The target was a methyl-accepting chemotaxis protein from an unclassified Mesorhizobium.

Target sequence: MTKEQGEVPFISPSWWRETETPRWVLALSTVSMALATLAGTYGVESMLWSRQQRAAEVNALIDSTREFQVYAAAFSTEMFSDKAVSTATRSKLIENLNDQFARTKTLPVKVAKVAEKELADYQSKILSMNAIVQKTDDLMSMKDFWTAASNLTASRKTLDLKLQAAI

Starting minibinder sequence: EKKKKKIKELLSMLRPFIFWLRNLYLDSVVDKEEDDDDDDDDGEEELLGILVNAFSMYRALKYKLAKLEKEEEK

Predicted structure:
């Protein structure tokens, strides 16, 4: 008994499609579409990841600035009290300034190149502000502190415009 | 006399502090209006609280100084 009905079934178009064409062709189509979907998804995900990485670094720098403003206000408030300025508050300001400086050095090359001048100015203002924070120890020196903080903020507004354009 | 001198020093420094703080707060508010109505970022409210406290301190010290100057004239 030979179950090789191949002599007759191959003549029938419906048998041929069911046995040979649909299964193999469907499998190849499915694998091909799966591979194309994976390649497309990976490519899109890779581009979005790169852009997300650039945006994340810029946003982290922006968030650091907001922290600086709050810490600077707190430091100022402590100067109006009869207590010595907290070592913790001064340390937080210095840590924030160092963190901001480091973030300006590690921005993606594409972003850093677009805002090169504005970054250099901001870095200079960070260094000036850091020096003022370290030496400010009485109320009467606070005018220099607020002047340096204002210069830092003004420099940062210019920088932010360039950074947002570079994302 | 020592108190009067200290109050004058505090007032002379509170004016520039309040000016700086007001500008800082206003810049923070302008930047925020275009983004999100969510309150995840508390920095604006914290700055406003500090600003209100600085105004209150300024007014209290002005009142105390005026009181001390009246007592001196008597």
């Amino acid at each position: 008994m030979t179950k090789e009905q191949g002599e007759v079934p191959f003549i029938s178009p419906s048998w041929w499609r069911e046995t040979e064409t649909p299964r193999w062709v469907l499998a190849l189509s499915t694998v091909s579409m799966a591979l194309a979907t994976l390649a497309g998804t990976y490519g899109v995900e890779s581009m979005l990841w790169s852009r997300q990485q650039r945006a994340a670094e810029v946003n982290a720098l922006i968030d650091s600035t907001r922290e600086f403003q709050v810490y600077a206000a707190a430091f100022s408030t402590e100067m109006f009290s009869d207590k010595a300025v907290s070592t913790a508050t001064r340390s937080k300001l210095i840590e924030n300034l160092n963190d901001q400086f480091a973030r300006t050095k590690t921005l993606p090359v594409k972003v850093a190149k677009v805002a090169e001048k504005e970054l250099a100015d901001y870095q200079s203002k960070i260094l000036s502000m850091n020096a003022i924070v370290q030496k400010t120890d009485d109320l009467m020196s606070m005018k220099d502190f607020w002047t340096a903080a204002s210069n830092l903020t003004a420099s940062r507004k210019t920088l932010d415009l360039k950074l947002q354009a570079a994302i | 006399e020592k108190k009067k001198k200290k109050i004058k020093e505090l007032l002379s420094m509170l004016r520039p502090f309040i000016f700086w703080l007001r500008n800082l707060y206003l810049d923070s508010v302008v930047d925020k209006e275009e983004d999100d109505d969510d309150d995840d970022d508390d920095g604006e409210e914290e700055l406003l609280g500090i600003l209100v406290n600085a105004f209150s301190m300024y007014r209290a010290l002005k009142y105390k100084l005026a009181k001390l100057e009246k007592e001196e004239e008597k």

All structures and binding effects here were computed, and experiments would be needed to confirm them.

## Round 1: I7V, W20F

The I7V/W20F variant was predicted to bind far less strongly than the starting design. In the binder's first helix, I7 had made no steady contact, whereas W20 had nestled against target A72, A73, W146 and A149. The variant could not be placed reliably. Loss of the broad indole ring seemed the likelier cause, though the changes were not separated. The starting sequence remained the working design.

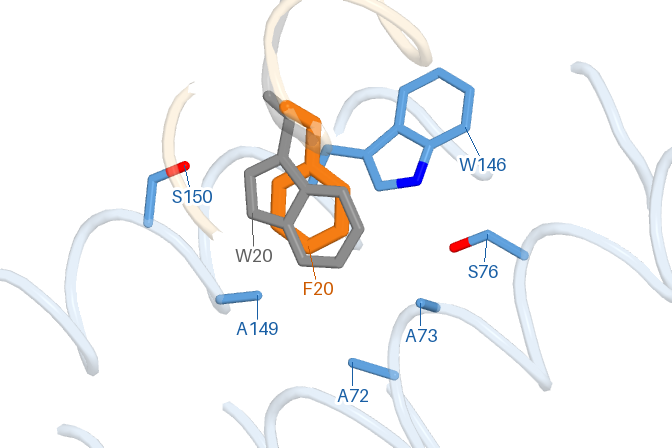
W20F is shown among target A72, A73, S76, W146, A149 and S150, with the old side chain gray, the new one orange and target residues blue. Only one of the repeated predictions is pictured each time, with dashes for its possible hydrogen bonds; a bond that most other predictions lack is treated as absent in the text.

## Round 2: D27S

Introduced into the binder, D27S left predicted affinity about the same. In the first helix, D27 had formed a salt bridge with target K157; serine only grazed K157 and T153. Binder K6 also lost its bridge to target D82, suggesting that neither charge pair was essential. The change was not kept.

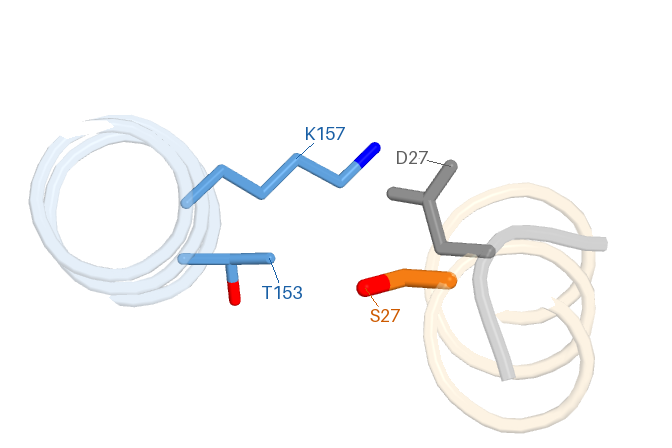
D27S is shown beside target T153 and K157.

## Round 3: P16V, F17V, I50K

The modelled complex bearing P16V, F17V and I50K was likely far looser than with the working design. Binder P16 had rested on target W146, F17 on S76, F80 and W146, and second-helix I50 on A73. No dependable binding arrangement emerged. Removing an aromatic ring or bringing charge onto a nonpolar patch could each have been costly. All were discarded.

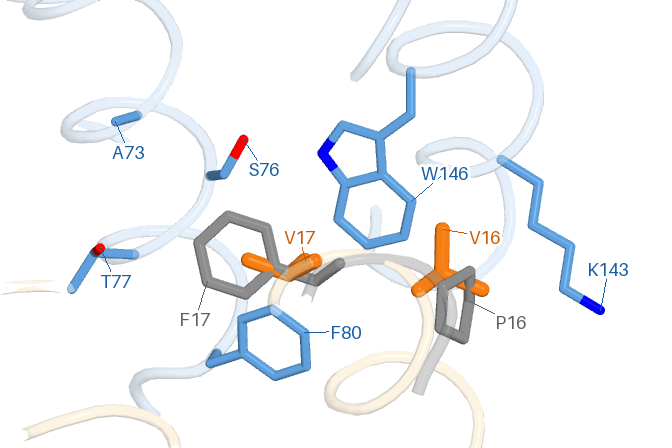
F17V and P16V are overlaid on the earlier pose, with target A73, S76, T77, F80, K143 and W146.

## Round 4: L21I, E46L, I50L

Binding was assessed for L21I/E46L/I50L, and the variant was predicted to bind far less strongly than the working design. Binder L21 had only brushed target A73, while E46 and I50 had lain against V70 and A73, respectively. The variant's placement was uncertain, and these modest contacts did not explain so large a loss. The changes were dropped.

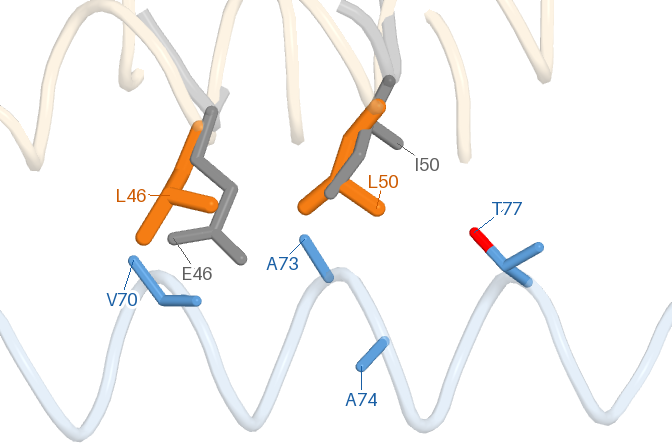
I50L and E46L are overlaid on the earlier pose, with target V70, A73, A74 and T77.

## Round 5: W20F

Introduced alone, W20F severely compromised predicted affinity. The binder again lacked a convincing position, so the loss in round 1 had not required I7V. Phenylalanine kept an aromatic ring, but was probably too small to span target A72, A73, W146 and A149 as tryptophan had. W20 stayed.

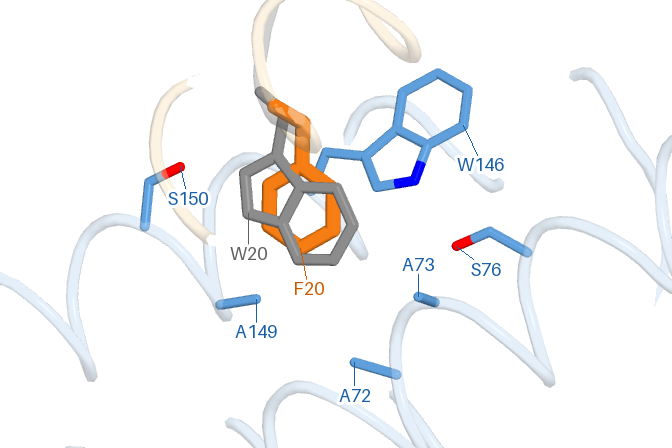
W20F is shown with target A72, A73, S76, W146, A149 and S150.

## Round 6: W20T, M57I

With W20T and M57I, the complex was expected to be far looser than with the working design. Second-helix M57 had only skimmed target F80, while threonine at binder position 20 removed the ring facing target W146 and the nearby alanines. No reliable pose resulted. This fitted a need for tryptophan's bulk, although M57I could have contributed. Neither was kept.

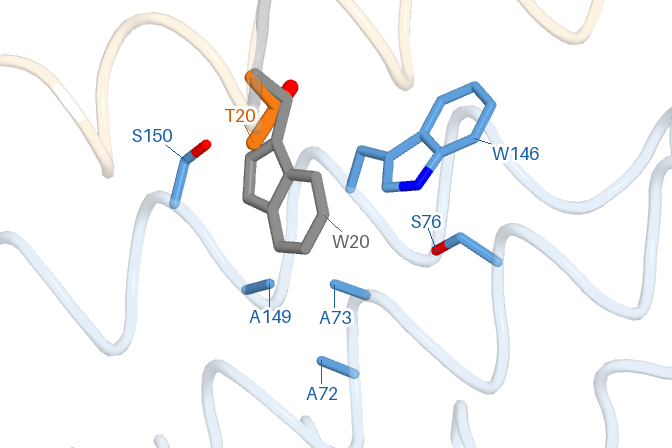
W20T is overlaid on the earlier pose, with target A72, A73, S76, W146, A149 and S150.

## Round 7: R15E

The R15E variant was predicted to bind about as strongly as the working design. Neither side chain at this first-helix position steadily touched the target, which probably explained why charge reversal was tolerated. The bridge from binder K6 to target D82 again disappeared without evident cost. R15 was retained.

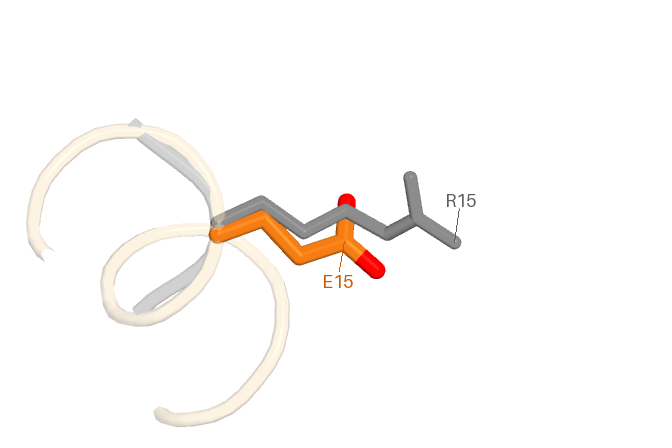
R15E is shown with no target residue near enough to draw.

## Round 8: M13L, D39F, I50F

Together, M13L, D39F and I50F improved predicted affinity. Binder L13 kept methionine's contacts with target F80, L139 and K143 but gave up M140, M142 and W146. In the binder's loop, F39 leaned on target R66, where aspartate had made no steady contact. Binder F50 reached beyond target A73 to A74 and T77, while K6 lost its bridge to target D82.

The added aromatic surface may have outweighed those losses, but no single change could be credited. All three entered the working design.

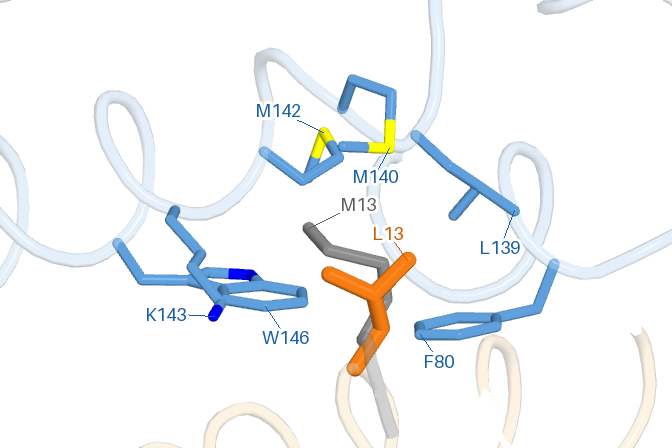
M13L is shown with target F80, L139, M140, M142, K143 and W146.

## Round 9: L13E, K32E

The complex bearing L13E and K32E was computed to be far looser than with the new working design. Binder K32 had no steady partner, but L13 had sat against target F80, L139 and K143. The variant could not be positioned with confidence, plausibly because burying a carboxylate on this largely hydrophobic patch was unfavorable. Both changes were set aside.

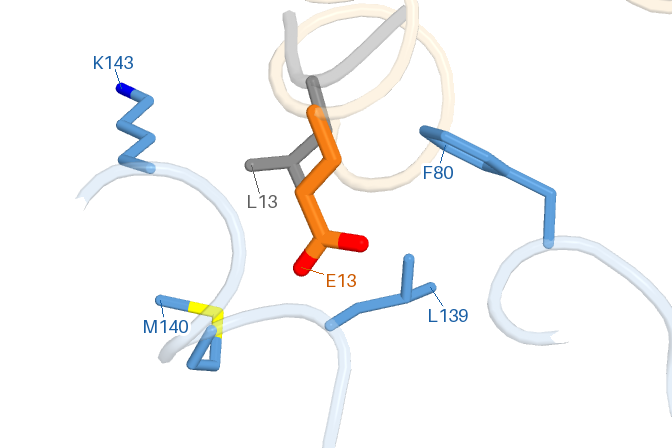
L13E is overlaid on the earlier pose, with target F80, L139, M140 and K143.

## Round 10: F17Y, W20F, E73A

The F17Y/W20F/E73A variant was predicted to bind far less strongly than the working design. Binder E73 had made no lasting contact, whereas F17 and W20 had both met target W146. No trustworthy pose was found. W20F, already damaging alone, could have accounted for the result, leaving the other changes unresolved. None was adopted.

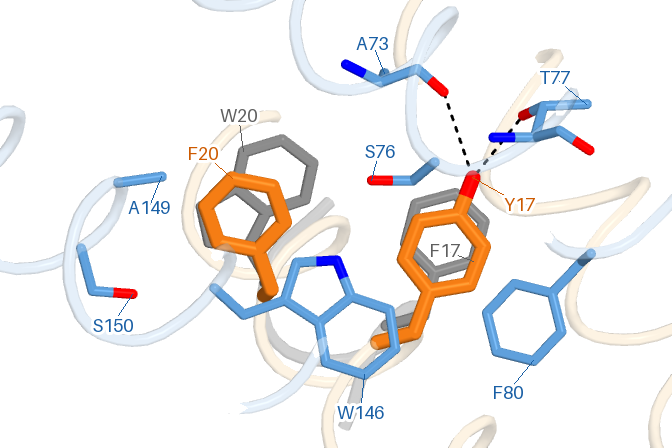
F17Y and W20F are shown with target A73, S76, T77, F80, W146, A149 and S150.

## Round 11: D27S

Introduced into the updated binder, D27S roughly conserved predicted affinity. A hydrogen bond to target K157 replaced the salt bridge, and binder E9 settled against target M140. As in round 2, a negative charge at position 27 appeared dispensable. The working design kept D27.

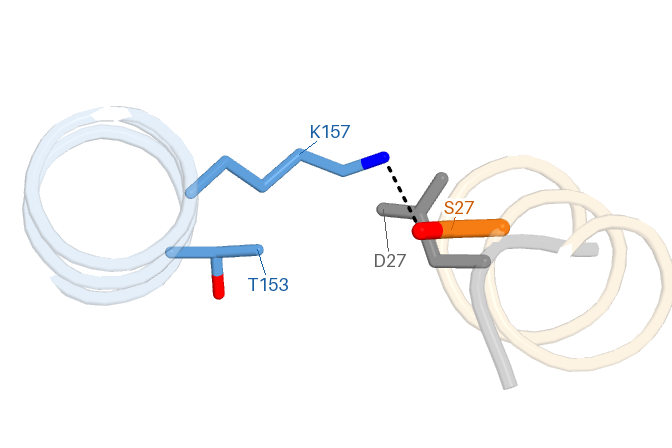
D27S is shown near target T153 and K157.

## Round 12: E9I, L13F, F17Y

With E9I, L13F and F17Y, the modelled complex was likely far looser than with the working design. Binder I9, like glutamate, only grazed target M140. Binder F13 added target M140 and W146 to leucine's contacts. Binder Y17 kept phenylalanine's packing and hydrogen-bonded to target T77 and the A73 backbone, while K6 regained its bridge to target D82.

These richer contacts did not explain the loss. Crowding at position 13 or the cost of stripping water from the tyrosine hydroxyl remained possibilities. The changes were rejected.

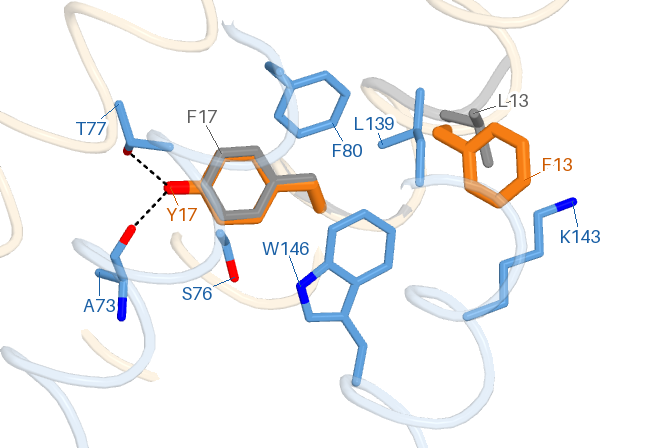
F17Y and L13F are shown with target A73, S76, T77, F80, L139, K143 and W146.

## Round 13: P16Y, D27T, L47N

The P16Y/D27T/L47N variant was expected to bind less strongly than the working design. Binder Y16 still rested on target W146, but T27 lost the link to K157. Second-helix N47 brushed target Q69 and V70 without reaching A73 as leucine had, and binder F50 slipped off target T77. Since serine had been tolerated at position 27, poorer second-helix packing seemed a likelier cause than the missing charge. Nothing was carried forward.

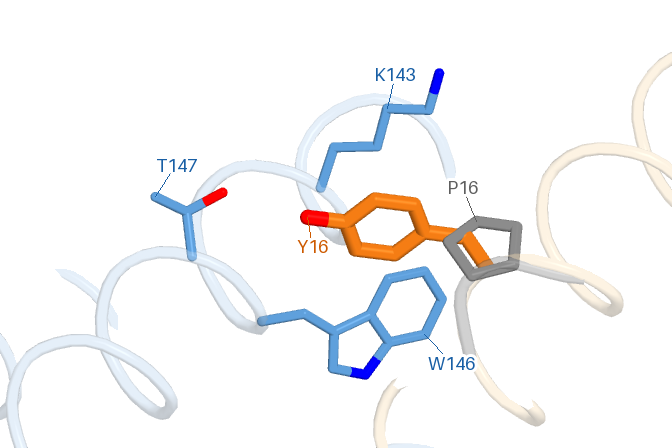
P16Y is shown with target K143, W146 and T147.

## Round 14: W20F, L47V

Introduced together, W20F and L47V greatly compromised computed affinity. Binder L47 had lightly touched target Q69, V70 and A73, and the variant had no dependable placement. Shrinking the ring at position 20 again offered a sufficient explanation, so valine's effect remained unknown. Both were dropped.

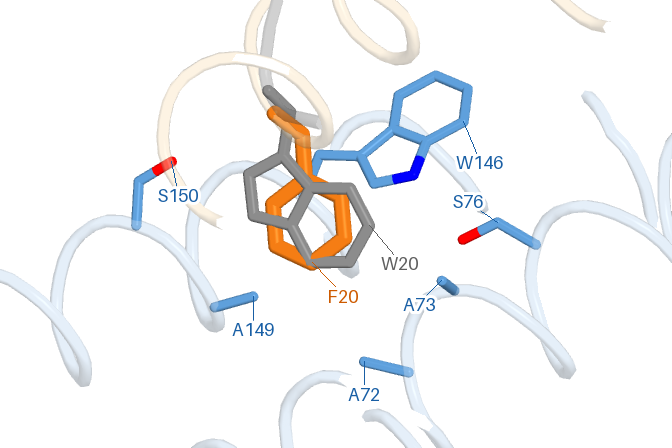
W20F is shown against target A72, A73, S76, W146, A149 and S150.

## Round 15: L24Q

The complex bearing L24Q was predicted to be tighter than with the working design. One helical turn from binder W20, leucine had simply lain against target Q69. Glutamine hydrogen-bonded to both Q69 and T153, and binder D27 gained a hydrogen bond to target Q69 and a salt bridge with R156. An amide, able to donate and accept hydrogen bonds, apparently suited this polar patch better than a hydrocarbon. L24Q joined the working design.

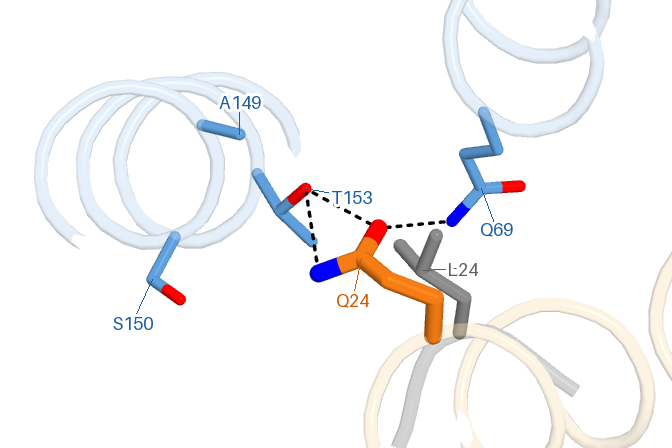
L24Q is shown with target Q69, A149, S150 and T153.

## Round 16: E1S, L10K

The E1S/L10K variant was predicted to bind more strongly than the working design. The binder's first residue made no steady contact in either form. First-helix L10 had rested on target F80; lysine preserved that contact, reached L139, hydrogen-bonded to the F80 backbone and formed a salt bridge with D82. Binder L13 also gained target M140 and W146. Lysine's nonpolar stem and charged tip probably suited this border of the hydrophobic patch, although L10K was not tested alone. Both changes were kept.

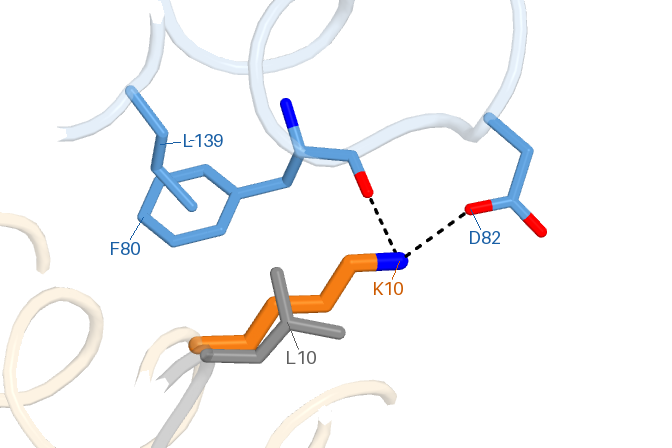
L10K is shown with target F80, D82 and L139.

## Final design and target preferences

The best design carried E1S, L10K, M13L, L24Q, D39F and I50F. It was predicted to bind far more strongly than the start, with a confidently modelled interface.

Final sequence: SKKKKKIKEKLSLLRPFIFWLRNQYLDSVVDKEEDDDDFDDDGEEELLGFLVNAFSMYRALKYKLAKLEKEEEK

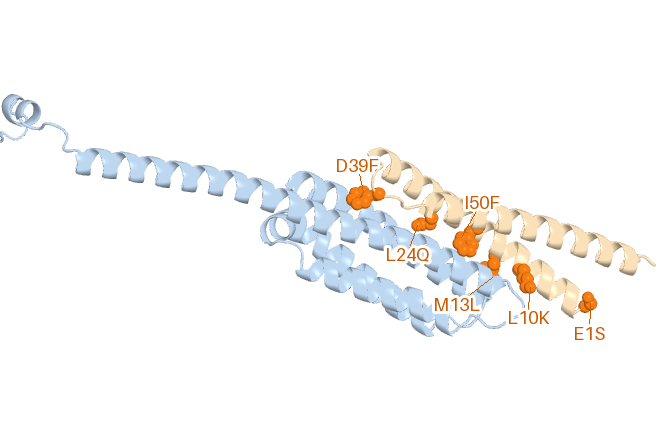
The whole final complex is shown with the target pale blue, the binder pale orange and side chains differing from the start as orange spheres.

The predictions favored a nonpolar first-helix face over target F80, W146 and the nearby alanines, built from binder L13, L14, P16, F17 and W20. Tryptophan at position 20 had the clearest support. On the second helix, they favored a design with aromatic F50 across target A73, A74 and T77, though it arrived with L13 and F39, and F39 made no steady contact in the final complex.

Around this core, they favored matched polar groups: lysine at binder position 10 reaching target D82, and glutamine at 24 bonding to target Q69 and T153. Binder position 15 tolerated charge reversal, and 27 tolerated serine, at least before Q24 was present.

The predictions argued against shrinking W20 and, less directly because these changes came in combinations, against glutamate at binder position 13, lysine at 50, or valine or tyrosine at 17. Extra contacts alone did not ensure stronger predicted binding.